Interviewer: The target is a DUF1259 domain-containing protein from Bacillales.

Target sequence: MNHGVCSVSIKRNLRVAIQGRPSRGVGMEEIMFESLDQNGIALNMAEVAILPEEVPLFTKKLVDQGIIISALHNHWIFTEPNILYIHFQSVEPPLTFAKKTAAALSVLR

Starting nanobody sequence: DVQLVESGGGLVQPGGSLRLSCAASGFTSSLKAMGWFRQAPGKEREFIGAIYLDVGIIFYAVSVKGRFTISRDNSKNTLYLQMNSLRPEDTAVYYCAASRSDQVFFVEDFDYWGQGTLVTVSS

Folding the sequences together gives this model.
Amino acid sequence: MNHGVCSVSIKRNLRVAIQGRPSRGVGMEEIMFESLDQNGIALNMAEVAILPEEVPLFTKKLVDQGIIISALHNHWIFTEPNILYIHFQSVEPPLTFAKKTAAALSVLR
Amino acid sequence: DVQLVESGGGLVQPGGSLRLSCAASGFTSSLKAMGWFRQAPGKEREFIGAIYLDVGIIFYAVSVKGRFTISRDNSKNTLYLQMNSLRPEDTAVYYCAASRSDQVFFVEDFDYWGQGTLVTVSS
Repeated sequence: MNHGVCSVSIKRNLRVAIQGRPSRGVGMEEIMFESLDQNGIALNMAEVAILPEEVPLFTKKLVDQGIIISALHNHWIFTEPNILYIHFQSVEPPLTFAKKTAAALSVLR
Repeated sequence: DVQLVESGGGLVQPGGSLRLSCAASGFTSSLKAMGWFRQAPGKEREFIGAIYLDVGIIFYAVSVKGRFTISRDNSKNTLYLQMNSLRPEDTAVYYCAASRSDQVFFVEDFDYWGQGTLVTVSS
């Protein structure tokens, strides 16, 4: 299934305001995979909205499980609270990656 | 030992919505995954999405993400597919599928299948 791109929704209850108005569009949590082979191994990729104070623990939880951190950056200059977006990746079964991501998310709020 | 029965198919106009149901019976405690596939005329059976029961994680095919939602009953013996913003391309027989394994995405990986329910999207 090389052309099959699948994504998972992992819900995170992050409350963000922009110009004093609630925004849910900036709180993205997306896992996807592609290049799934006959052995069940795929390229996994994720992007998660994260608070700056959450970064040390979240990254440690991911790395301890063998996941590679791909990027950490912002998409928005003006948010309250300030938010970042962390990208991470692996080559492994997609459900295994999703479970590891869920475990890492469980240490956040 | 596991039986799956789909219902809720029918004729709907473009832009409309339908909710499909899949009732599971038998030795359902052995199941690790449940999901939906569809088969359009002349095409191969296509993965729509699945829930991985032990962890509650749901995967969707990109083609339906944002339009289709998988959920299940509090009893956890009924799986639902909420289909919104339907298009003529969504016309297909929709199948419920289940597996005793949780590392499953291909048709060949699913152990149990329903008989299918026809969804037609046409003006």

None of these binders has been made or tested; structures and outcomes alike are computed.

Could you tell me whether D102G with F105V makes the nanobody a stronger or a weaker binder?

Designer: Far weaker, by prediction. Binder D102 forms a salt bridge with target K99 and rests against L95, while binder F105 lies on the target's hydrophobic F33, L36 and P94. The mutant has no reliable pose. Losing both a charge and a large ring probably removes too much support, and the starting design remains the current lead.

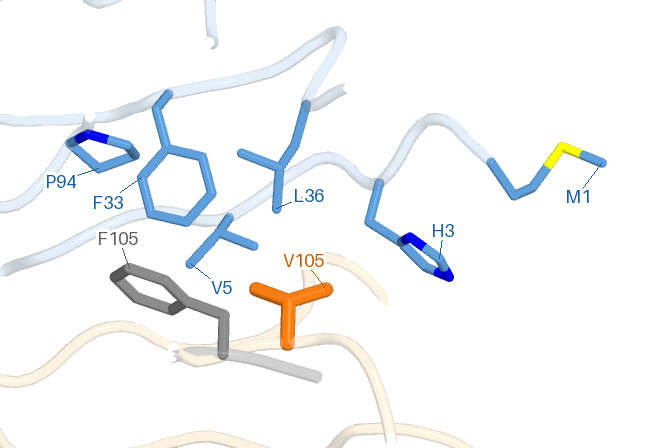
F105V near target M1, F33, L36 and P94, with the old side chain gray, the new one orange and target residues blue. Each close-up shows one of several predicted models, with close polar atoms joined by dashes; only those that persist from model to model count as bonds in the text.

Interviewer: Is binding better after V55W and F106Y, or not?

Designer: Not. It's predicted to be worse. W55 meets target K99, as valine does. Y106 keeps target L36, gives up M1 and hydrogen bonds to the backbone of L36 and D37. These contacts don't explain the decline.

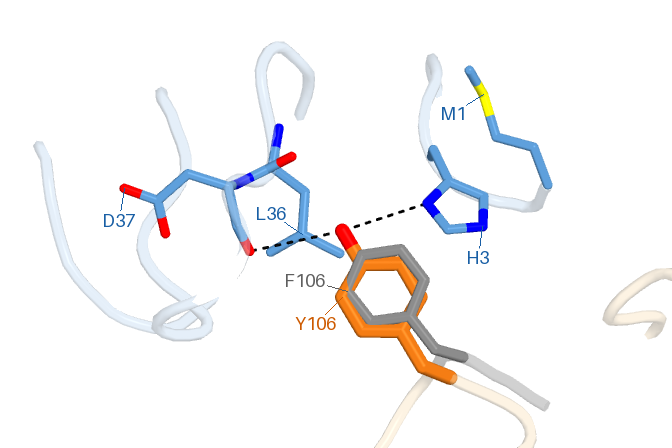
F106Y with target M1, H3, L36 and D37.

Interviewer: What's the verdict on D102E with F105A?

Designer: Unfavorable, with far weaker predicted binding. Again no dependable pose emerges. Glutamate preserves the charge that pairs with target K99, so suspicion falls on alanine, which is too small to cover target F33, L36 and P94 as the ring does.

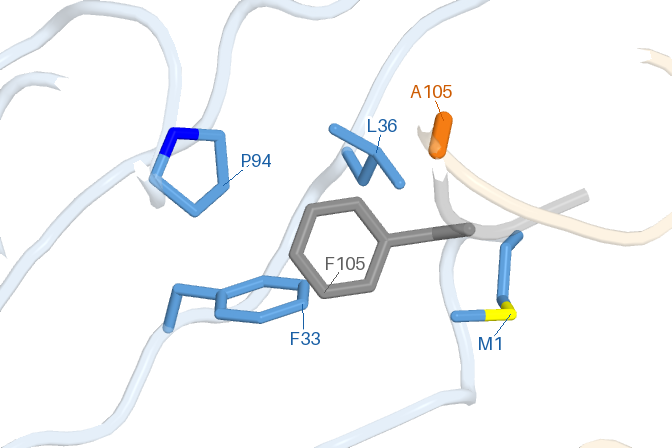
F105A laid onto the earlier design's pose, beside target M1, F33, L36 and P94.

Interviewer: Describe the predicted binding consequence of D102E with F106R.

Designer: Improvement. E102 retains the salt bridge to target K99 and the contact with L95. Where F106 leans on target M1 and L36, R106 hydrogen bonds to the backbone of target D37 and Q38 and lies against Q38. A long hydrogen-bond donor may suit this loop's carbonyls, though neither mutation can be credited alone. Both enter the current lead.

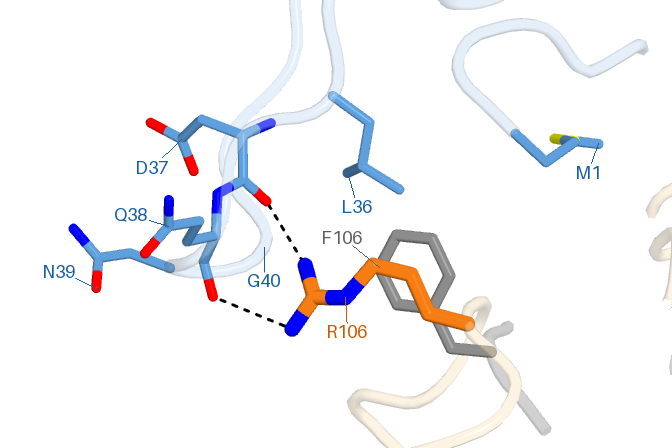
F106R with target M1 and the loop from L36 to G40.

Interviewer: I wonder whether Q103L with F105L strengthens or weakens binding.

Designer: It weakens it, in the model. Binder Q103 touches target P93, whereas L103 finds no lasting partner. L105 leaves target F33, L36 and P94 for M1. Either loss could contribute.

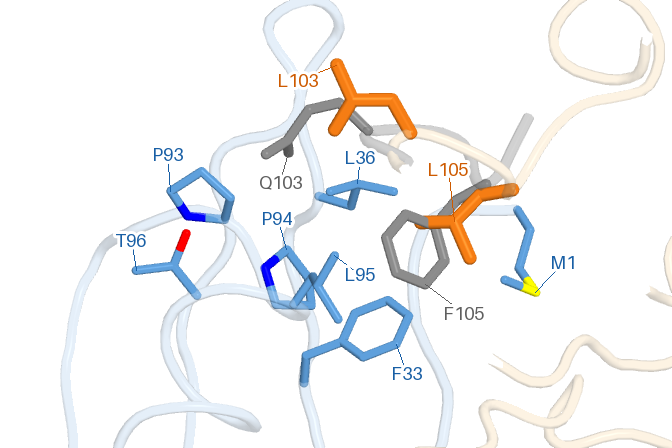
F105L and Q103L with target M1, F33, L36, P93 and P94.

Interviewer: Do F59W and Q103Y improve binding, or not?

Designer: They don't; it's computed to be far worse. Binder F59 sits among target C6, F33, P94, L95 and A98. The larger tryptophan leaves the helix residues for target C6 to V8 and I31 to F33. Binder I57 also loses the helix, and binder I58 its backbone bond to target S7. Y103 keeps target P93 and adds L95, so the bulk at 59 seems the likelier problem.

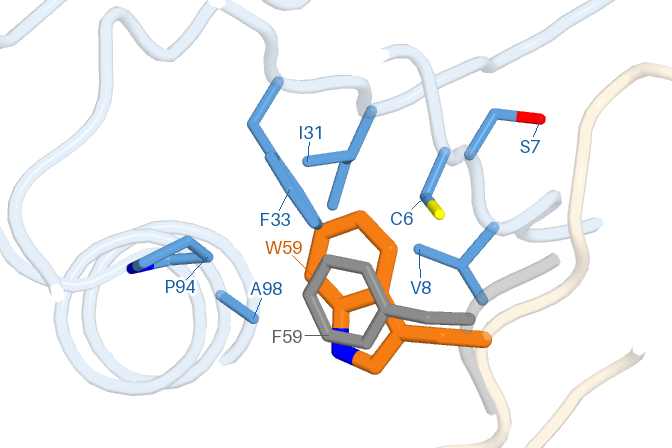
F59W with target C6, S7, V8, I31, F33, P94 and A98.

Interviewer: What's the verdict on I58M with F105L?

Designer: Neutral. Predicted binding is about the same, and the current lead stays. M58 keeps the hydrogen bond to target S7, which runs between backbones and needs no particular side chain. Here L105 holds target F33, L36 and P94 and adds M1. Leucine can apparently serve, which hints that Q103L matters in the earlier pairing, unless M58 is compensating here.

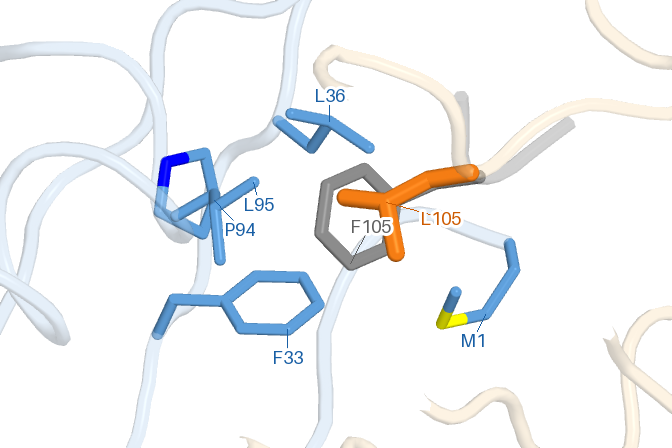
F105L with target M1, F33, L36, P94 and L95.

Interviewer: Sum up the predicted effect of L31I with G56D or two.

Designer: Large improvement. Binder position 31 has no stable target contact before or after. Nor does G56, but D56 lies against target S9 and forms a backbone-to-backbone hydrogen bond with it. That extends the pairing along the target strand already held at S7. Aspartate, being less flexible than glycine, may steady the binder loop, although an indirect effect of L31I is possible. Both mutations join the current lead.

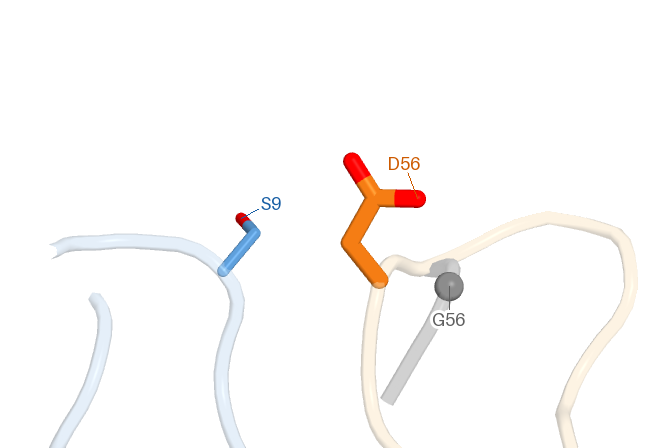
G56D beside target S9.

Interviewer: Might you tell me whether F105S with R106Q gives a stronger or a weaker binder?

Designer: A far weaker one is predicted. S105 touches target M1 and hydrogen bonds to its backbone, but abandons F33, L36 and P94. Q106 loses arginine's bonds to the target's L36 and D37 backbone, and binder D56 lets go of target S9. A small polar side chain seems a poor exchange for hydrophobic cover.

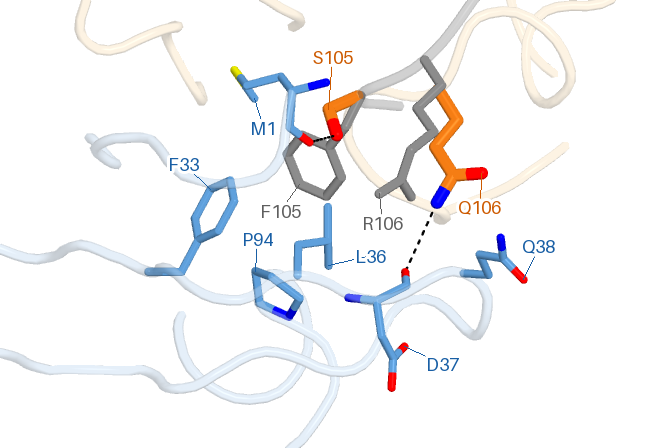
F105S and R106Q with target M1, F33, L36, D37, Q38 and P94.

Interviewer: Is binding better after I58F and R106I, or not?

Designer: No, the prediction is worse. F58 keeps the backbone bond to target S7 and adds packing there. I106, however, only grazes target M1, and its side chain cannot donate hydrogen bonds to target L36 and D37. That loss plausibly outweighs the added packing.

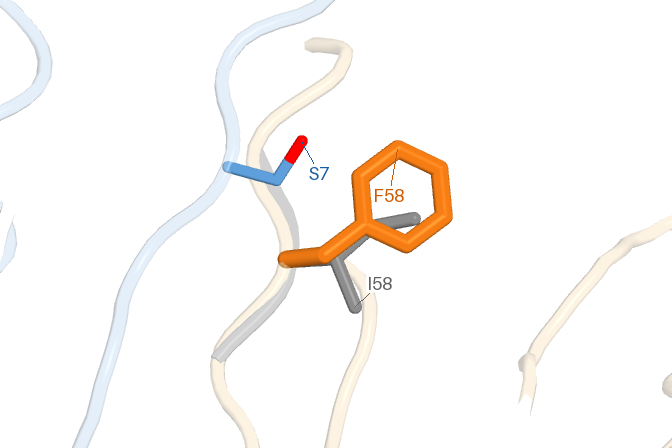
I58F beside target S7.

Interviewer: Your verdict on I57T with F59Y?

Designer: Unfavorable, with much weaker modelled binding. Binder I57 covers L95, A98 and K99 on the target helix; the smaller, polar threonine meets target V8 instead. Y59 loses target P94 and reaches toward S7, V8 and I31. The pose shifts, and binder D56 and I58 lose their backbone bonds, with binder Y60 taking over target S7. The strand pairing appears to slip.

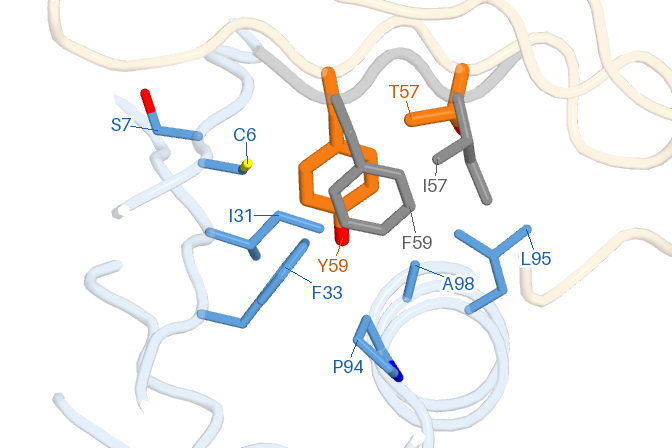
F59Y and I57T with target C6, S7, I31, F33, P94, L95 and A98.

Interviewer: A verdict on the predicted consequence of I58M with F59S?

Designer: Decline. M58 keeps its backbone bond and rests on target S7. Serine gives up the ring's packing against target C6, F33, P94 and L95, and only brushes V5 and C6. Since I58M also appears in a neutral mutant, the missing ring is the likelier cause.

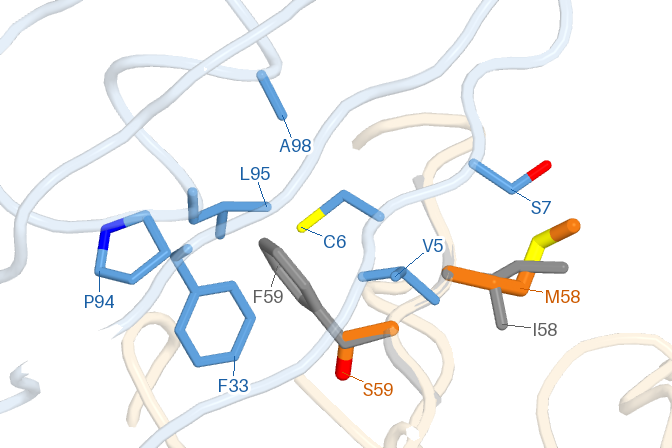
F59S and I58M with target V5, C6, S7, F33, P94 and L95.

Interviewer: I was wondering whether V55E with I57V makes binding stronger or weaker.

Designer: Much weaker, as computed. Binder V55 only skims target L95 and K99, and E55 hardly reaches K99, forming no salt bridge despite the opposite charge. V57, a carbon smaller than isoleucine, trades firm helix packing for glancing contacts with target C6, S7, V8 and A98. That suggests size matters at 57, though the glutamate may carry its own cost.

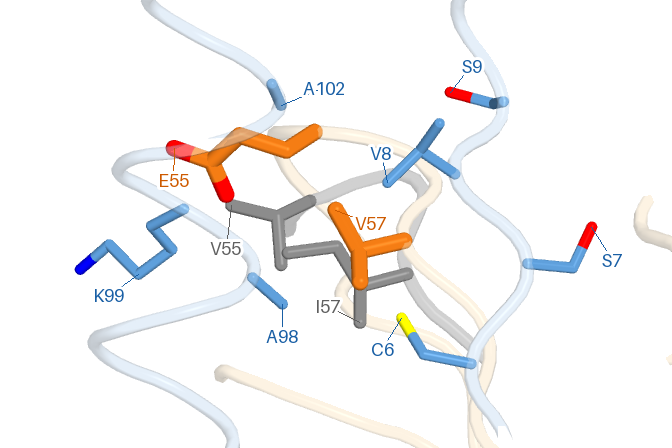
I57V and V55E with target C6, S7, V8, A98 and K99.

Interviewer: Is binding improved by I58N and E102D, or not?

Designer: Not. It's expected to be far worse. Yet N58 keeps the backbone bond to target S7, and D102 keeps target L95 and the K99 salt bridge. The contacts leave this unexplained. One possibility is that asparagine favors a strand conformation less than isoleucine does.

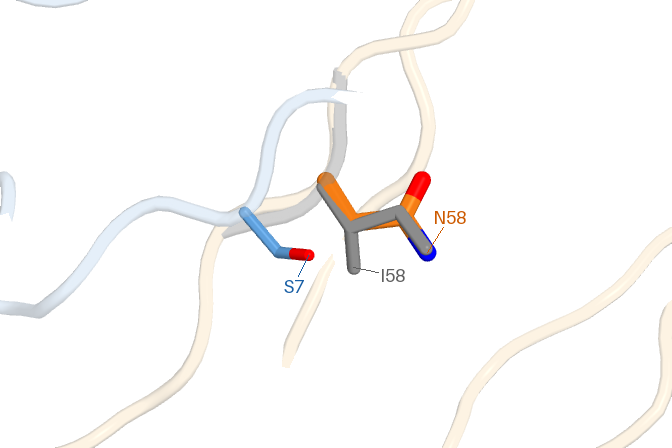
I58N beside target S7.

Interviewer: What's the verdict on F59Y with E102D?

Designer: Unfavorable: predicted binding falls sharply. D102 has the same partners as glutamate. Y59 again leaves target P94 for S7, V8 and I31, and the pose moves, separating binder D56 from target S9 and binder I57 from target L95. A similar shift in both tyrosine mutants suggests that the added hydroxyl fits poorly in this hydrophobic site.

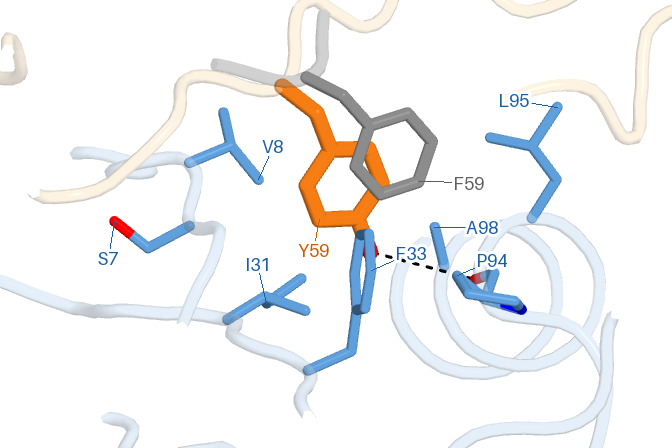
F59Y with target S7, V8, I31, F33, P94 and L95.

Interviewer: In a word or two, what is predicted for F59W with E102M?

Designer: Steep decline. W59 keeps target F33 and P94 but exchanges C6 and L95 for S7, I31 and A98. Uncharged M102 still touches target L95 but cannot form the salt bridge to K99. Binder D56 also loses target S9, and binder F47 loses target M1. Both crowding and the missing charge could contribute.

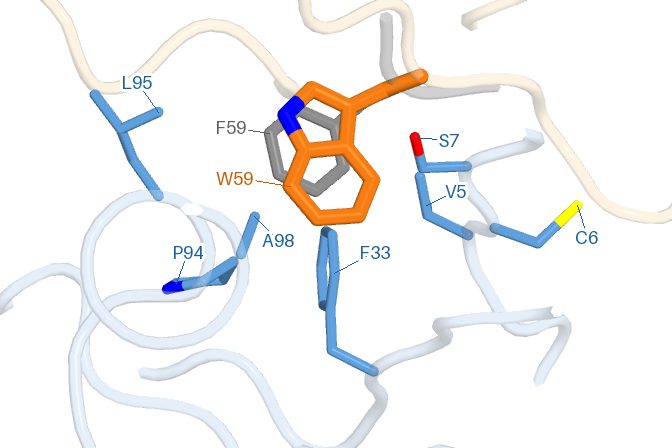
F59W with target C6, S7, F33, P94, L95 and A98.

Interviewer: Could you say whether I57L with F59I makes a stronger or a weaker binder?

Designer: Far weaker, the model says. L57 retains the target helix contacts and adds V8. I59 holds target C6 and F33 but misses P94 and L95, and binder D56 parts from target S9. Being hydrophobic seems insufficient at 59, where a flat ring may be needed to span strand and helix.

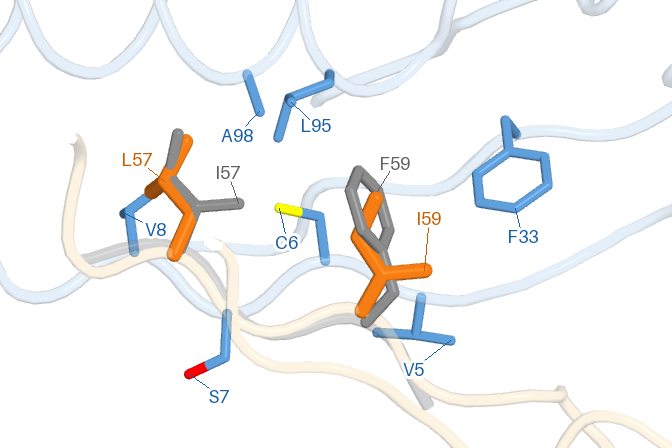
I57L and F59I with target C6, V8, F33, L95 and A98.

Interviewer: Is binding better after E102D and R106F, or not?

Designer: No, it's predicted to be far worse. Both mutations restore starting residues. D102 keeps its salt bridge to target K99, while F106 lies along target L36, D37 and Q38 without arginine's hydrogen bonds. The pose shifts and binder D56 loses target S9, so E102 and R106 together may help hold the arrangement that D56 needs.

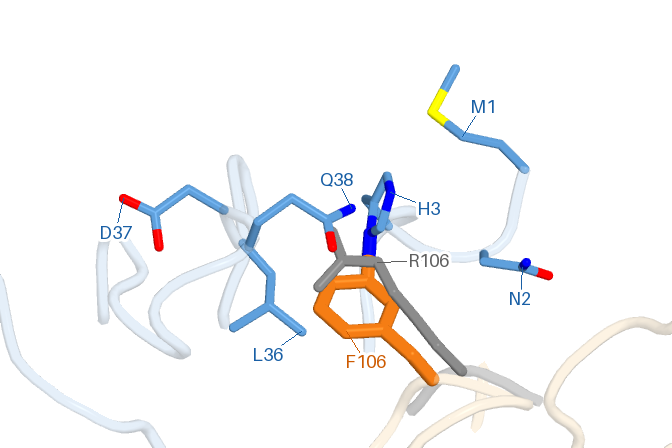
R106F with target M1, H3, L36, D37 and Q38.

Interviewer: Which design comes out best overall?

Designer: The one carrying L31I, G56D, D102E and F106R. It is predicted to bind far better than the start, with a confidently modelled interface.

Final sequence: DVQLVESGGGLVQPGGSLRLSCAASGFTSSIKAMGWFRQAPGKEREFIGAIYLDVDIIFYAVSVKGRFTISRDNSKNTLYLQMNSLRPEDTAVYYCAASRSEQVFRVEDFDYWGQGTLVTVSS

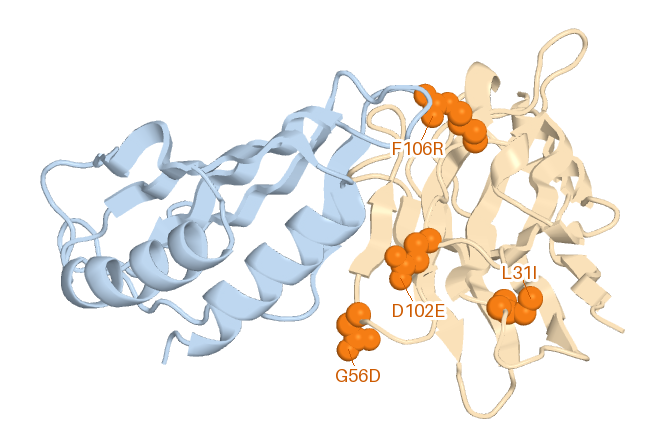
The whole final complex, with the target pale blue, the binder pale orange and the side chains that differ from the start as orange spheres.

Interviewer: So what does this target want from a binder?

Designer: The predictions favor backbone pairing along its N-terminal strand, with binder D56, I58 and Y60 bonded to target S9, S7 and V5 respectively. Beside that, they favor closely fitted hydrophobic side chains: isoleucine at binder 57 against the target helix, phenylalanine at 59 between strands and helix, and phenylalanine at 105 over target M1, F33, L36 and P94, where leucine is sometimes tolerated. The favored polar pair is glutamate at binder 102, facing target K99, and arginine at 106, bonding to the target's L36 and D37 backbone.

Mutations come in pairs here, so individual blame is an inference. Still, the predictions argue against small residues at binder 105, shorter ones at 57, replacing the phenylalanine at 59, giving up the arginine at 106, and changes that pull the binder out of its pairing with the target strand.